# Fitting a helical minibinder to a 3-hydroxyacyl-CoA dehydrogenase domain

A surface rich in leucine, isoleucine and phenylalanine poses a problem of shape: a binder must displace water from these side chains without crowding them or stranding its own polar groups. Here that surface belongs to a 3-hydroxyacyl-CoA dehydrogenase C-terminal domain-containing protein, and the binder is a helical protein of 92 residues.

Target: MKLGTNVPMGPLTLADFIGLDTCLFIMQVLHRDLGDSKYRPCPLLANYVNAGYLGVKTGKGFYDYKPKK

Starting binder: SLAIKRGARVLLNLFSRLAPGMSDAHRDAVEALEDYVEKLEAEDDEEREAELANDFFARIGRLDEKYKDDLRKVREVGIVSLGVQIVLLANQ

In silico complex, binder last:
């Protein structure tokens, strides 16, 4: 993807780093403010957030970050 | 494209309103976004739009390096970058 040549992380890894709840929030704002269904968060993302899979900060998001237990 | 211009403007408005409690890294990232949005809104050529996006992410990369030792600040830069990536991916 030519848009990501200088980005240090892929979008899924970045979303896990930032937080899937934050990713969901950004998409909801875009969806609300533009009225464009392209930004409607897919059910998988909402399900991850509802399950508590928020990314690195919770030990699991799209990927598993094996927290110390 | 008009969809990308509108999405980028919404992001600028959103992230500009998140100033309370934010660091110099957030401010730097919003400045990069503002520059990108302003140039994007003045542009009609798709090849030039891609150049503008590449310039934005290059600037984000330099901010990542600048703040690399402070994970909180790197995350603040990443939020702005993620927003732009969402807009670009949604409108491919």
């Amino acid at each position: 993807m030519k848009l990501g040549t200088n980005v240090p992380m892929g979008p899924l890894t970045l979303a896990d780093f930032i937080g899937l709840d934050t990713c969901l929030f950004i998409m909801q704002v875009l969806h609300r403010d533009l009225g464009d269904s392209k930004y409607r968060p897919c059910p998988l993302l909402a399900n991850y957030v509802n399950a508590g899979y928020l990314g690195v900060k919770t030990g699991k998001g799209f990927y598993d970050y094996k927290p110390k237990k | 494209s008009l969809a990308i211009k509108r999405g980028a403007r919404v992001l600028l408005n959103l992230f500009s309103r998140l100033a309370p409690g934010m660091s110099d890294a957030h401010r730097d990232a919003v400045e990069a976004l503002e520059d990108y949005v302003e140039k994007l809104e003045a542009e009609d050529d798709e090849e030039r739009e891609a150049e503008l996006a590449n310039d934005f992410f290059a600037r984000i990369g330099r901010l990542d390096e600048k703040y690399k030792d402070d994970l909180r600040k790197v995350r603040e830069v990443g939020i702005v970058s993620l927003g732009v990536q969402i807009v670009l991916l949604a409108n491919q």

All structures and outcomes below are computed, and none has been confirmed by experiment.

At the outset, binder helix 1 lies against target Phe25, Ile26, Val29 and Leu30. Helix 4 stretches from target Phe17 to Tyr39, while helix 3 meets the loop around target Asn6. Each candidate is made from, and compared with, the parent sequence, meaning the best design so far.

## The target's opening loop and the Leu30 region

The first candidate combines Phe57→Tyr, Gly61→Ala and Leu88→Pro. Binder Phe57 rests on target Asn6 and Val7, binder Leu88 meets target Leu3, and Gly61 has no lasting contact. Against the parent sequence, predicted binding is weaker. No reliable complex emerges. Proline lacks the amide hydrogen a helix needs and may disrupt helix 4, although the other replacements could contribute.

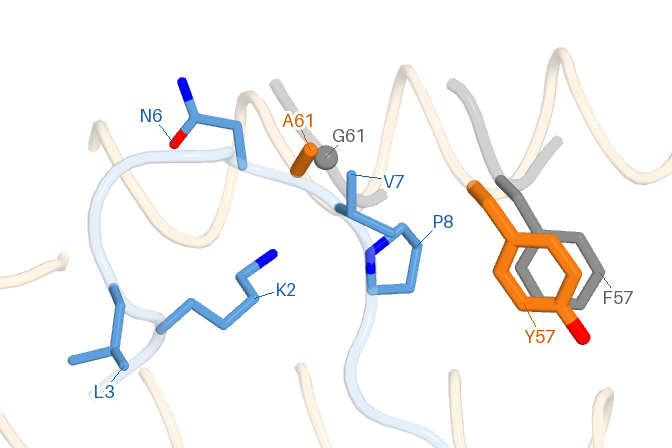
Phe57→Tyr and Gly61→Ala near target Leu3, Asn6 and Val7, with old side chains gray, new ones orange and target residues blue. Only one of the repeated predictions is pictured each time, with dashes for its possible hydrogen bonds; the text counts only contacts that most of the models share.

Consider Leu11→Ile with Ala90→Asp, at binder positions touching target Leu30 and Tyr39, respectively. The pair tends to worsen predicted binding, and leaves the binder's placement uncertain. Isoleucine branches closer to the backbone than leucine, and aspartate brings charge against an aromatic ring; either could spoil the fit.

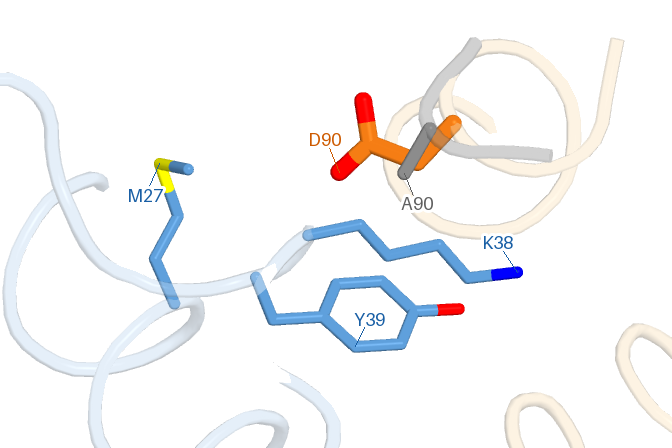
Ala90→Asp beside target Met27, Lys38 and Tyr39.

Next come Gly7→Trp and Val87→Trp. Binder Gly7 grazes target Leu30, Leu34 and Tyr39, and binder Val87 sits against the same Leu30. This candidate is predicted to bind far more loosely, with no dependable arrangement of the chains. Two large indole rings probably exceed the available space.

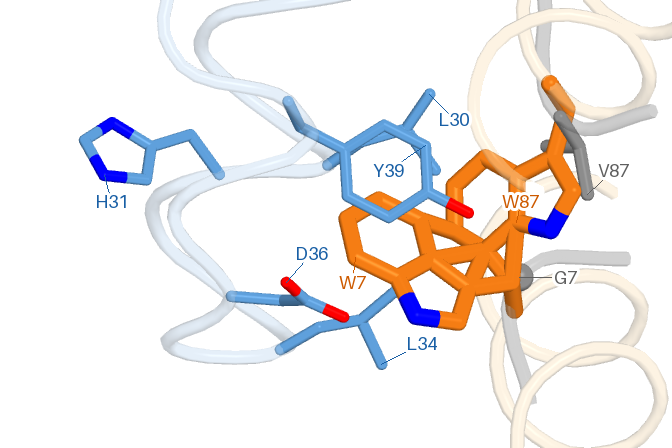
Gly7→Trp and Val87→Trp, laid onto the parent's pose near target Leu30, Leu34 and Tyr39.

## Helix 4 and the surface around target Ile18

Gly78→Ser and Leu88→Ala modify binder positions that brush target Leu14 and Ile18 and contact target Leu3, respectively. Predicted affinity holds steady. Ser78 settles against target Ile18, while Ala88 loses its hold, as do binder Phe57 on target Val7 and binder Leu71 on target Phe17. Gains may offset losses, or these contacts may matter little. The parent is kept.

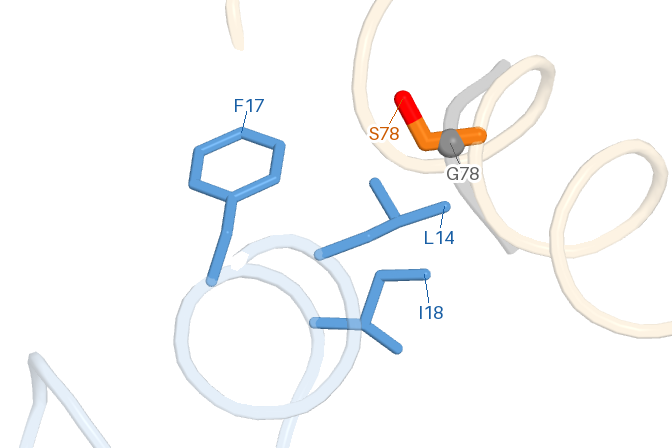
Gly78→Ser beside target Leu14, Phe17 and Ile18.

Ala3→Pro accompanies Leu82→Tyr. Binder Ala3 just reaches target Tyr39, whereas Leu82 lies among target Leu14, Ile18 and Cys23. According to the model, the pair probably boosts affinity, and both replacements are carried forward. Tyr82 keeps the same partners, and Pro3 has no stable contact. The binder shifts, separating its Phe57 from target Val7 and its Ile86 from target Ile26 and Met27. A broad ring may cover this nonpolar patch better, though the proline's share is unresolved.

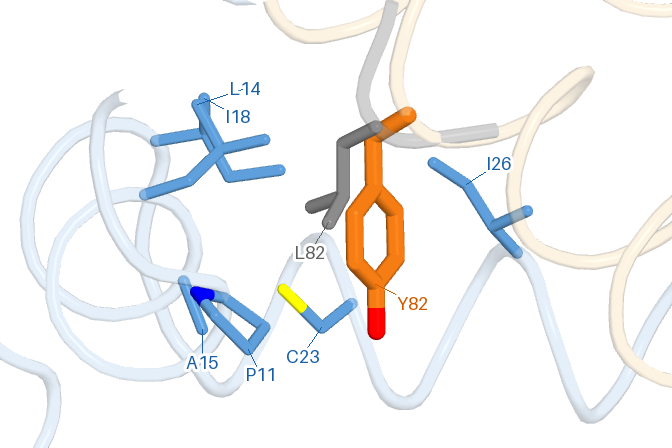
Leu82→Tyr among target Leu14, Ile18, Cys23 and Ile26.

The next candidate pairs Gly61→Ser, at a binder position without steady contact, with Val87→Trp, at the valine against target Leu30. Its predicted binding is far weaker than the parent's. Ser61 skims target Thr5, and Trp87 lies against target Tyr39 instead of Leu30. Binder Val10 also loses target Leu30, and binder Ile86 loses target Tyr39. Both candidates containing Trp87 fare very poorly, suggesting that its bulk displaces neighbouring contacts.

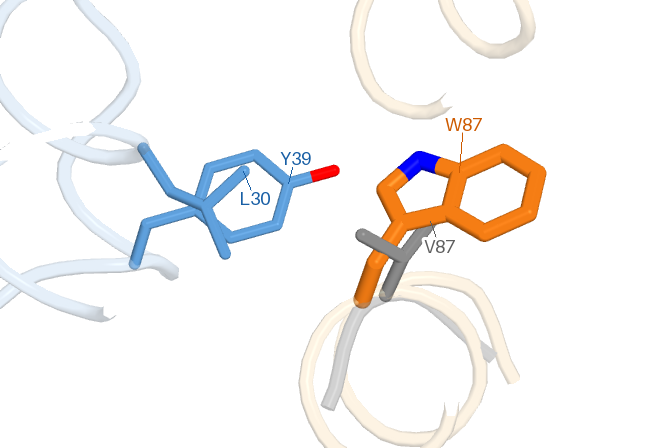
Val87→Trp with target Leu30 and Tyr39.

Now take Leu14→Asp and Arg75→Asp. Binder Leu14 covers target Phe25 and Val29; binder Arg75 lies along target Phe17 and Ile18 and hydrogen-bonds to the Phe17 backbone. The pair greatly worsens predicted binding and yields no trustworthy complex. Short, charged aspartate seems ill suited to both places, since it offers little nonpolar surface and cannot donate arginine's hydrogen bond.

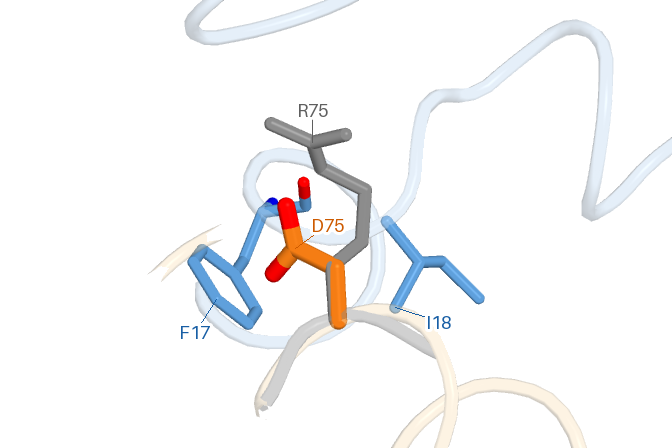
Arg75→Asp, laid onto the parent's pose beside target Phe17 and Ile18.

In the case of Glu51→Arg and Gly78→Asn, binder Glu51 makes no regular contact and Gly78 lightly touches target Ile18. The candidate is predicted to bind more tightly and becomes the parent sequence. Asn78 now rests on target Leu14, while Arg51 stays out of contact. Asparagine may fill space that glycine leaves empty, but an indirect effect of Arg51 remains possible.

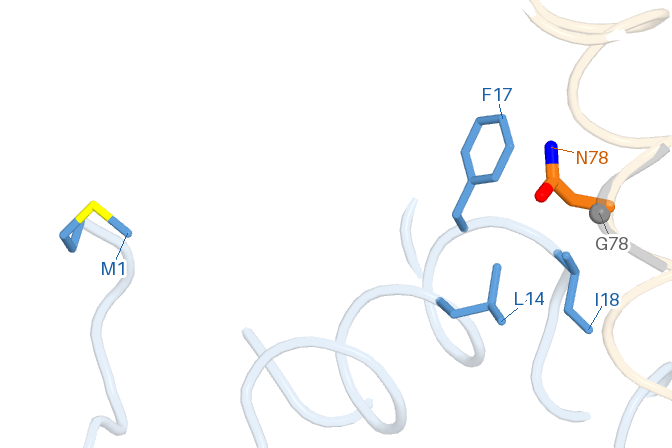
Gly78→Asn near target Leu14, Phe17 and Ile18.

Gly7→Met and Asn78→Arg then alter the binder glycine skirting target Leu30 and Leu34 and the asparagine on target Leu14. Predicted affinity falls sharply, and the complex is poorly defined. Like tryptophan, methionine may be too large for position 7. Arginine at 78 could also crowd the interface or bury a charge.

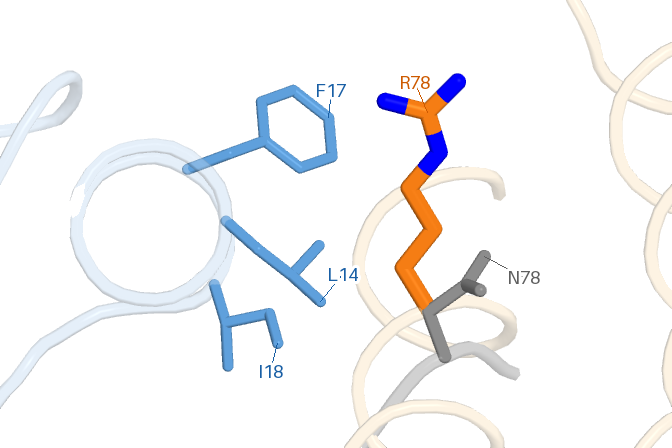
Asn78→Arg near target Leu14, Phe17 and Ile18.

## The target Cys23 patch and its neighbours

Arg6→Ile, Tyr82→Glu and Ala90→Pro arrive together. Binder Arg6 contacts target Leu34, Tyr82 covers target Leu14, Ile18 and Cys23, and Ala90 meets target Lys38 and Tyr39. The model indicates much lower affinity and cannot place the binder with confidence. A carboxylate in a nonpolar patch and a proline in helix 4 are both plausible causes.

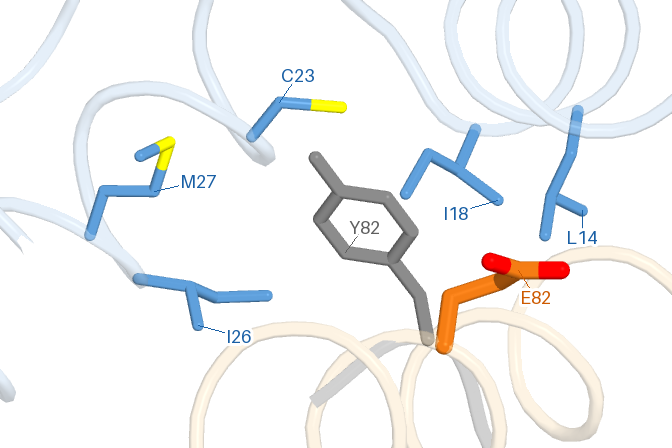
Tyr82→Glu, laid onto the parent's pose among target Leu14, Ile18 and Cys23.

Ala58→Gly changes a binder residue now lacking steady contact, while Tyr82→Phe removes the hydroxyl from the ring on target Leu14, Ile18 and Cys23. Predicted binding is equivalent to that of the parent, which is retained. Phe82 preserves those contacts and adds target Ile26; Gly58 makes none. The ring therefore appears to matter more than its hydroxyl.

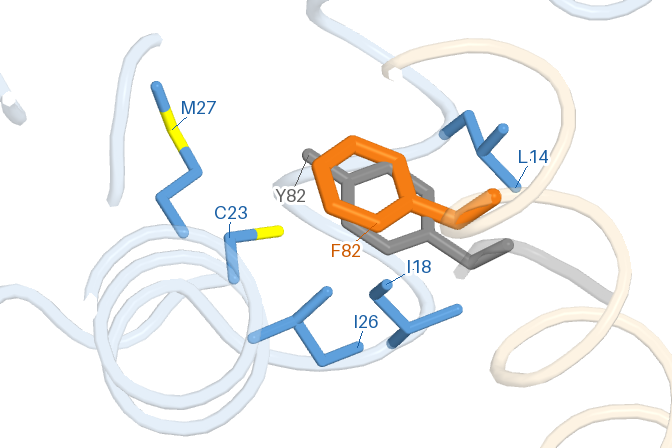
Tyr82→Phe among target Leu14, Ile18, Cys23 and Ile26.

Consider next Val10→Leu, Phe15→Arg and Tyr82→Asn. Binder Val10 touches target Leu30, Asp33 and Leu34, Phe15 touches target Ile26, and Tyr82 occupies its usual patch. Predicted binding worsens greatly, with no convincing complex. Exchanging two aromatic rings for charged or polar groups likely sacrifices nonpolar packing, and the effect of Leu10 cannot be separated.

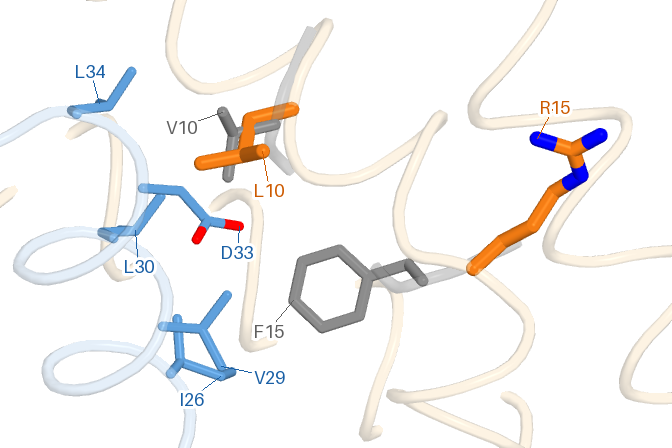
Val10→Leu and Phe15→Arg near target Ile26, Leu30, Asp33 and Leu34.

Glu31→Ala and Asn54→Ala, at binder positions without lasting contacts, join Tyr82→Ile on target Leu14, Ile18 and Cys23. This candidate is expected to bind more loosely. Ile82 keeps target Leu14 and Ile18 but trades Cys23 for Ala15, and binder Ile86 regains target Met27. Neither alanine engages the target. Hydrophobicity alone may be insufficient at 82, where a flat ring reaches farther than branched isoleucine.

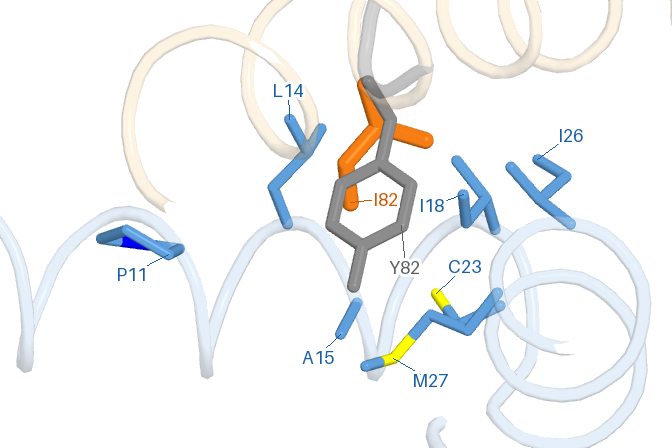
Tyr82→Ile near target Leu14, Ala15, Ile18 and Cys23.

## The rim, the scaffold and the helix 1 face

The binder is next modified through His26→Phe, Leu71→Glu and Arg72→Lys. Of the old residues, only Leu71 reaches the target, brushing its Phe17. Predicted affinity rises, and all three replacements enter the parent sequence. Glu71 lies against target Phe17, perhaps using its methylene groups while its charge stays in water. Phe26 and Lys72 make no steady contact but could act through the binder's fold.

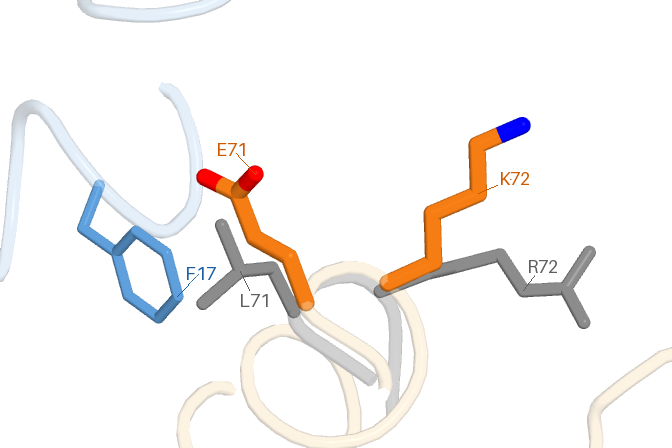
Leu71→Glu and Arg72→Lys near target Phe17.

Asn54→Gln and Asp64→Asn change helix 3 residues that have no persistent target partner. By the model's estimate, they probably lower affinity. Neither new residue engages the target, so the contacts do not explain the loss.

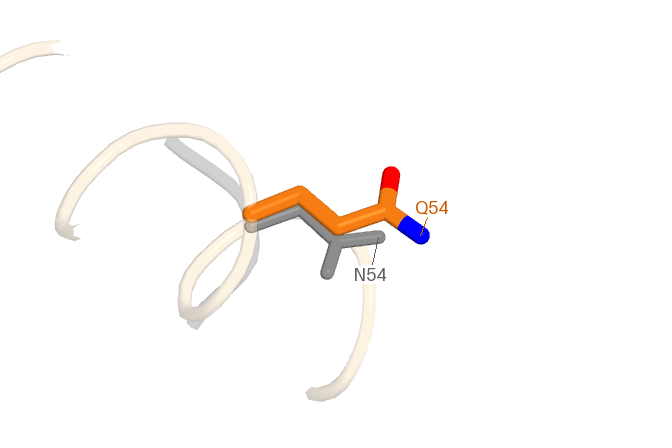
Asn54→Gln, with no target residue close enough to be drawn.

Asp64→Asn, again outside the contacts, is now paired with Gly83→Ala, where the binder grazes target Ile26. Predicted binding matches the parent's, and neither replacement is adopted. Ala83 places its methyl group against target Ile26 without evident benefit. Since Asn64 is tolerated here, Gln54 becomes the likelier cause of the preceding loss.

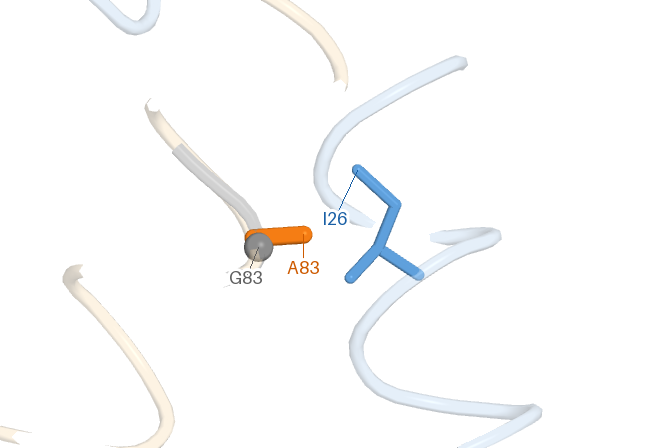
Gly83→Ala beside target Ile26.

Take Leu14→Gln and Leu89→Asn, at binder leucines resting on target Phe25 and Val29 and on target Pro8, respectively. Together they tend to weaken predicted binding. Gln14 keeps its partners, but Asn89 leaves target Pro8 and only skims target Lys2. Binder Arg17 also approaches the like-charged target Arg32. Poorer nonpolar burial and charge repulsion may both contribute.

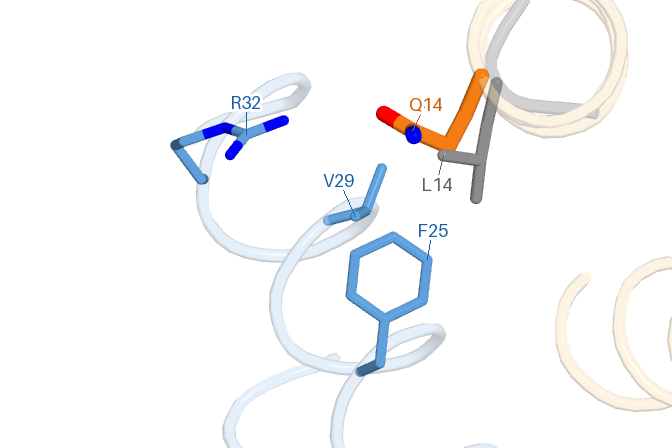
Leu14→Gln near target Phe25, Val29 and Arg32.

Val10→Lys, Leu14→Val and Gln85→Val form another candidate. Binder Val10 meets target Leu30, Asp33 and Leu34, binder Leu14 covers target Phe25 and Val29, and Gln85 brushes target Pro11 and Leu14. The predicted grip is far looser, and no placement is reliable. Lysine may bring charge among the target's leucines despite the nearby aspartate, while valine at 14 may be too short.

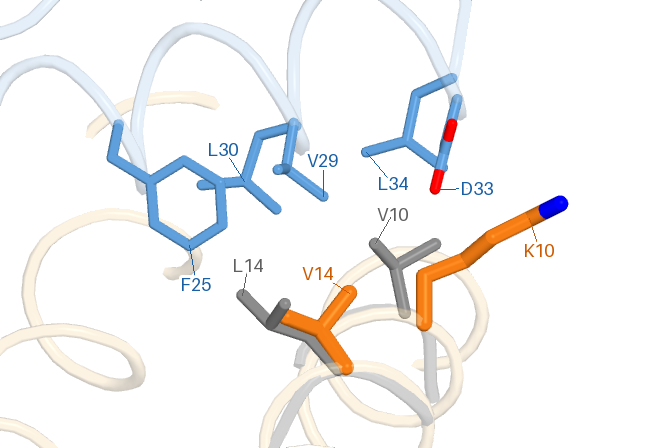
Val10→Lys and Leu14→Val, laid onto the parent's pose near target Phe25, Val29, Leu30, Asp33 and Leu34.

With Asp24→Glu and Asp64→Asn, the binder changes at positions that make no steady target contact. Predicted affinity is essentially unchanged, and the parent stands. Both new residues remain clear of the target, consistent with tolerance of mild changes here.

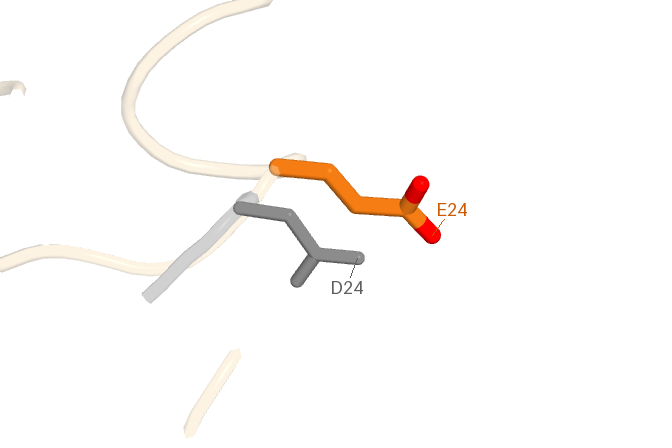
Asp24→Glu, with no target residue close enough to be drawn.

## What the target asks of a binder

The best design carries Ala3→Pro, His26→Phe, Glu51→Arg, Leu71→Glu, Arg72→Lys, Gly78→Asn and Leu82→Tyr. It is predicted to bind far better than the starting binder, with a confidently modelled interface.

Final binder: SLPIKRGARVLLNLFSRLAPGMSDAFRDAVEALEDYVEKLEAEDDEEREARLANDFFARIGRLDEKYKDDEKKVREVNIVSYGVQIVLLANQ

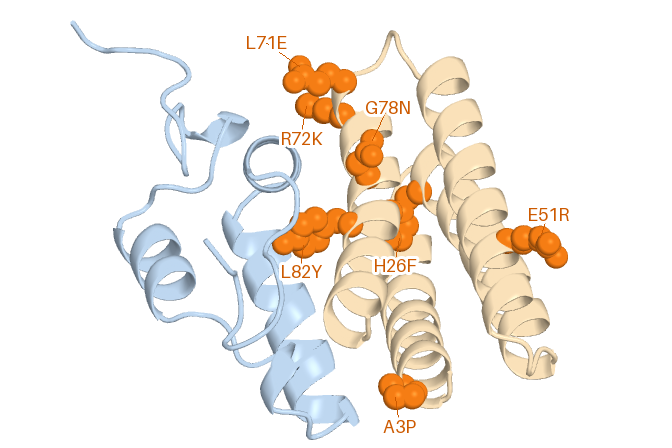
The final complex, with the target pale blue, the binder pale orange and side chains that differ from the start shown as orange spheres.

Because replacements come in groups, individual preferences remain inferences. On helix 1, the predictions favor nonpolar side chains: binder Val10, Leu11, Leu14 and Phe15 cover the target from Phe25 to Leu34.

On helix 4, they favor an aromatic ring at binder position 82, tyrosine or phenylalanine, against target Leu14, Ile18 and Cys23. A modest side chain such as Asn78 fits beside it. Binder Glu71, Val74, Arg75 and Ile79 cover target Phe17, Ile18 and Thr22, with arginine supplying a hydrogen bond to the target backbone. Toward the end of the helix, binder Ile86, Val87, Leu89 and Ala90 provide nonpolar packing, and Asn91 hydrogen-bonds to target Lys38 and Tyr39.

The predictions disfavor candidates with bulk at binder positions 7 or 87, proline within helix 4, or charged and polar groups at 10, 14, 15 and 82. The preferred binder presents a close-fitting nonpolar face and keeps its charges at the edges.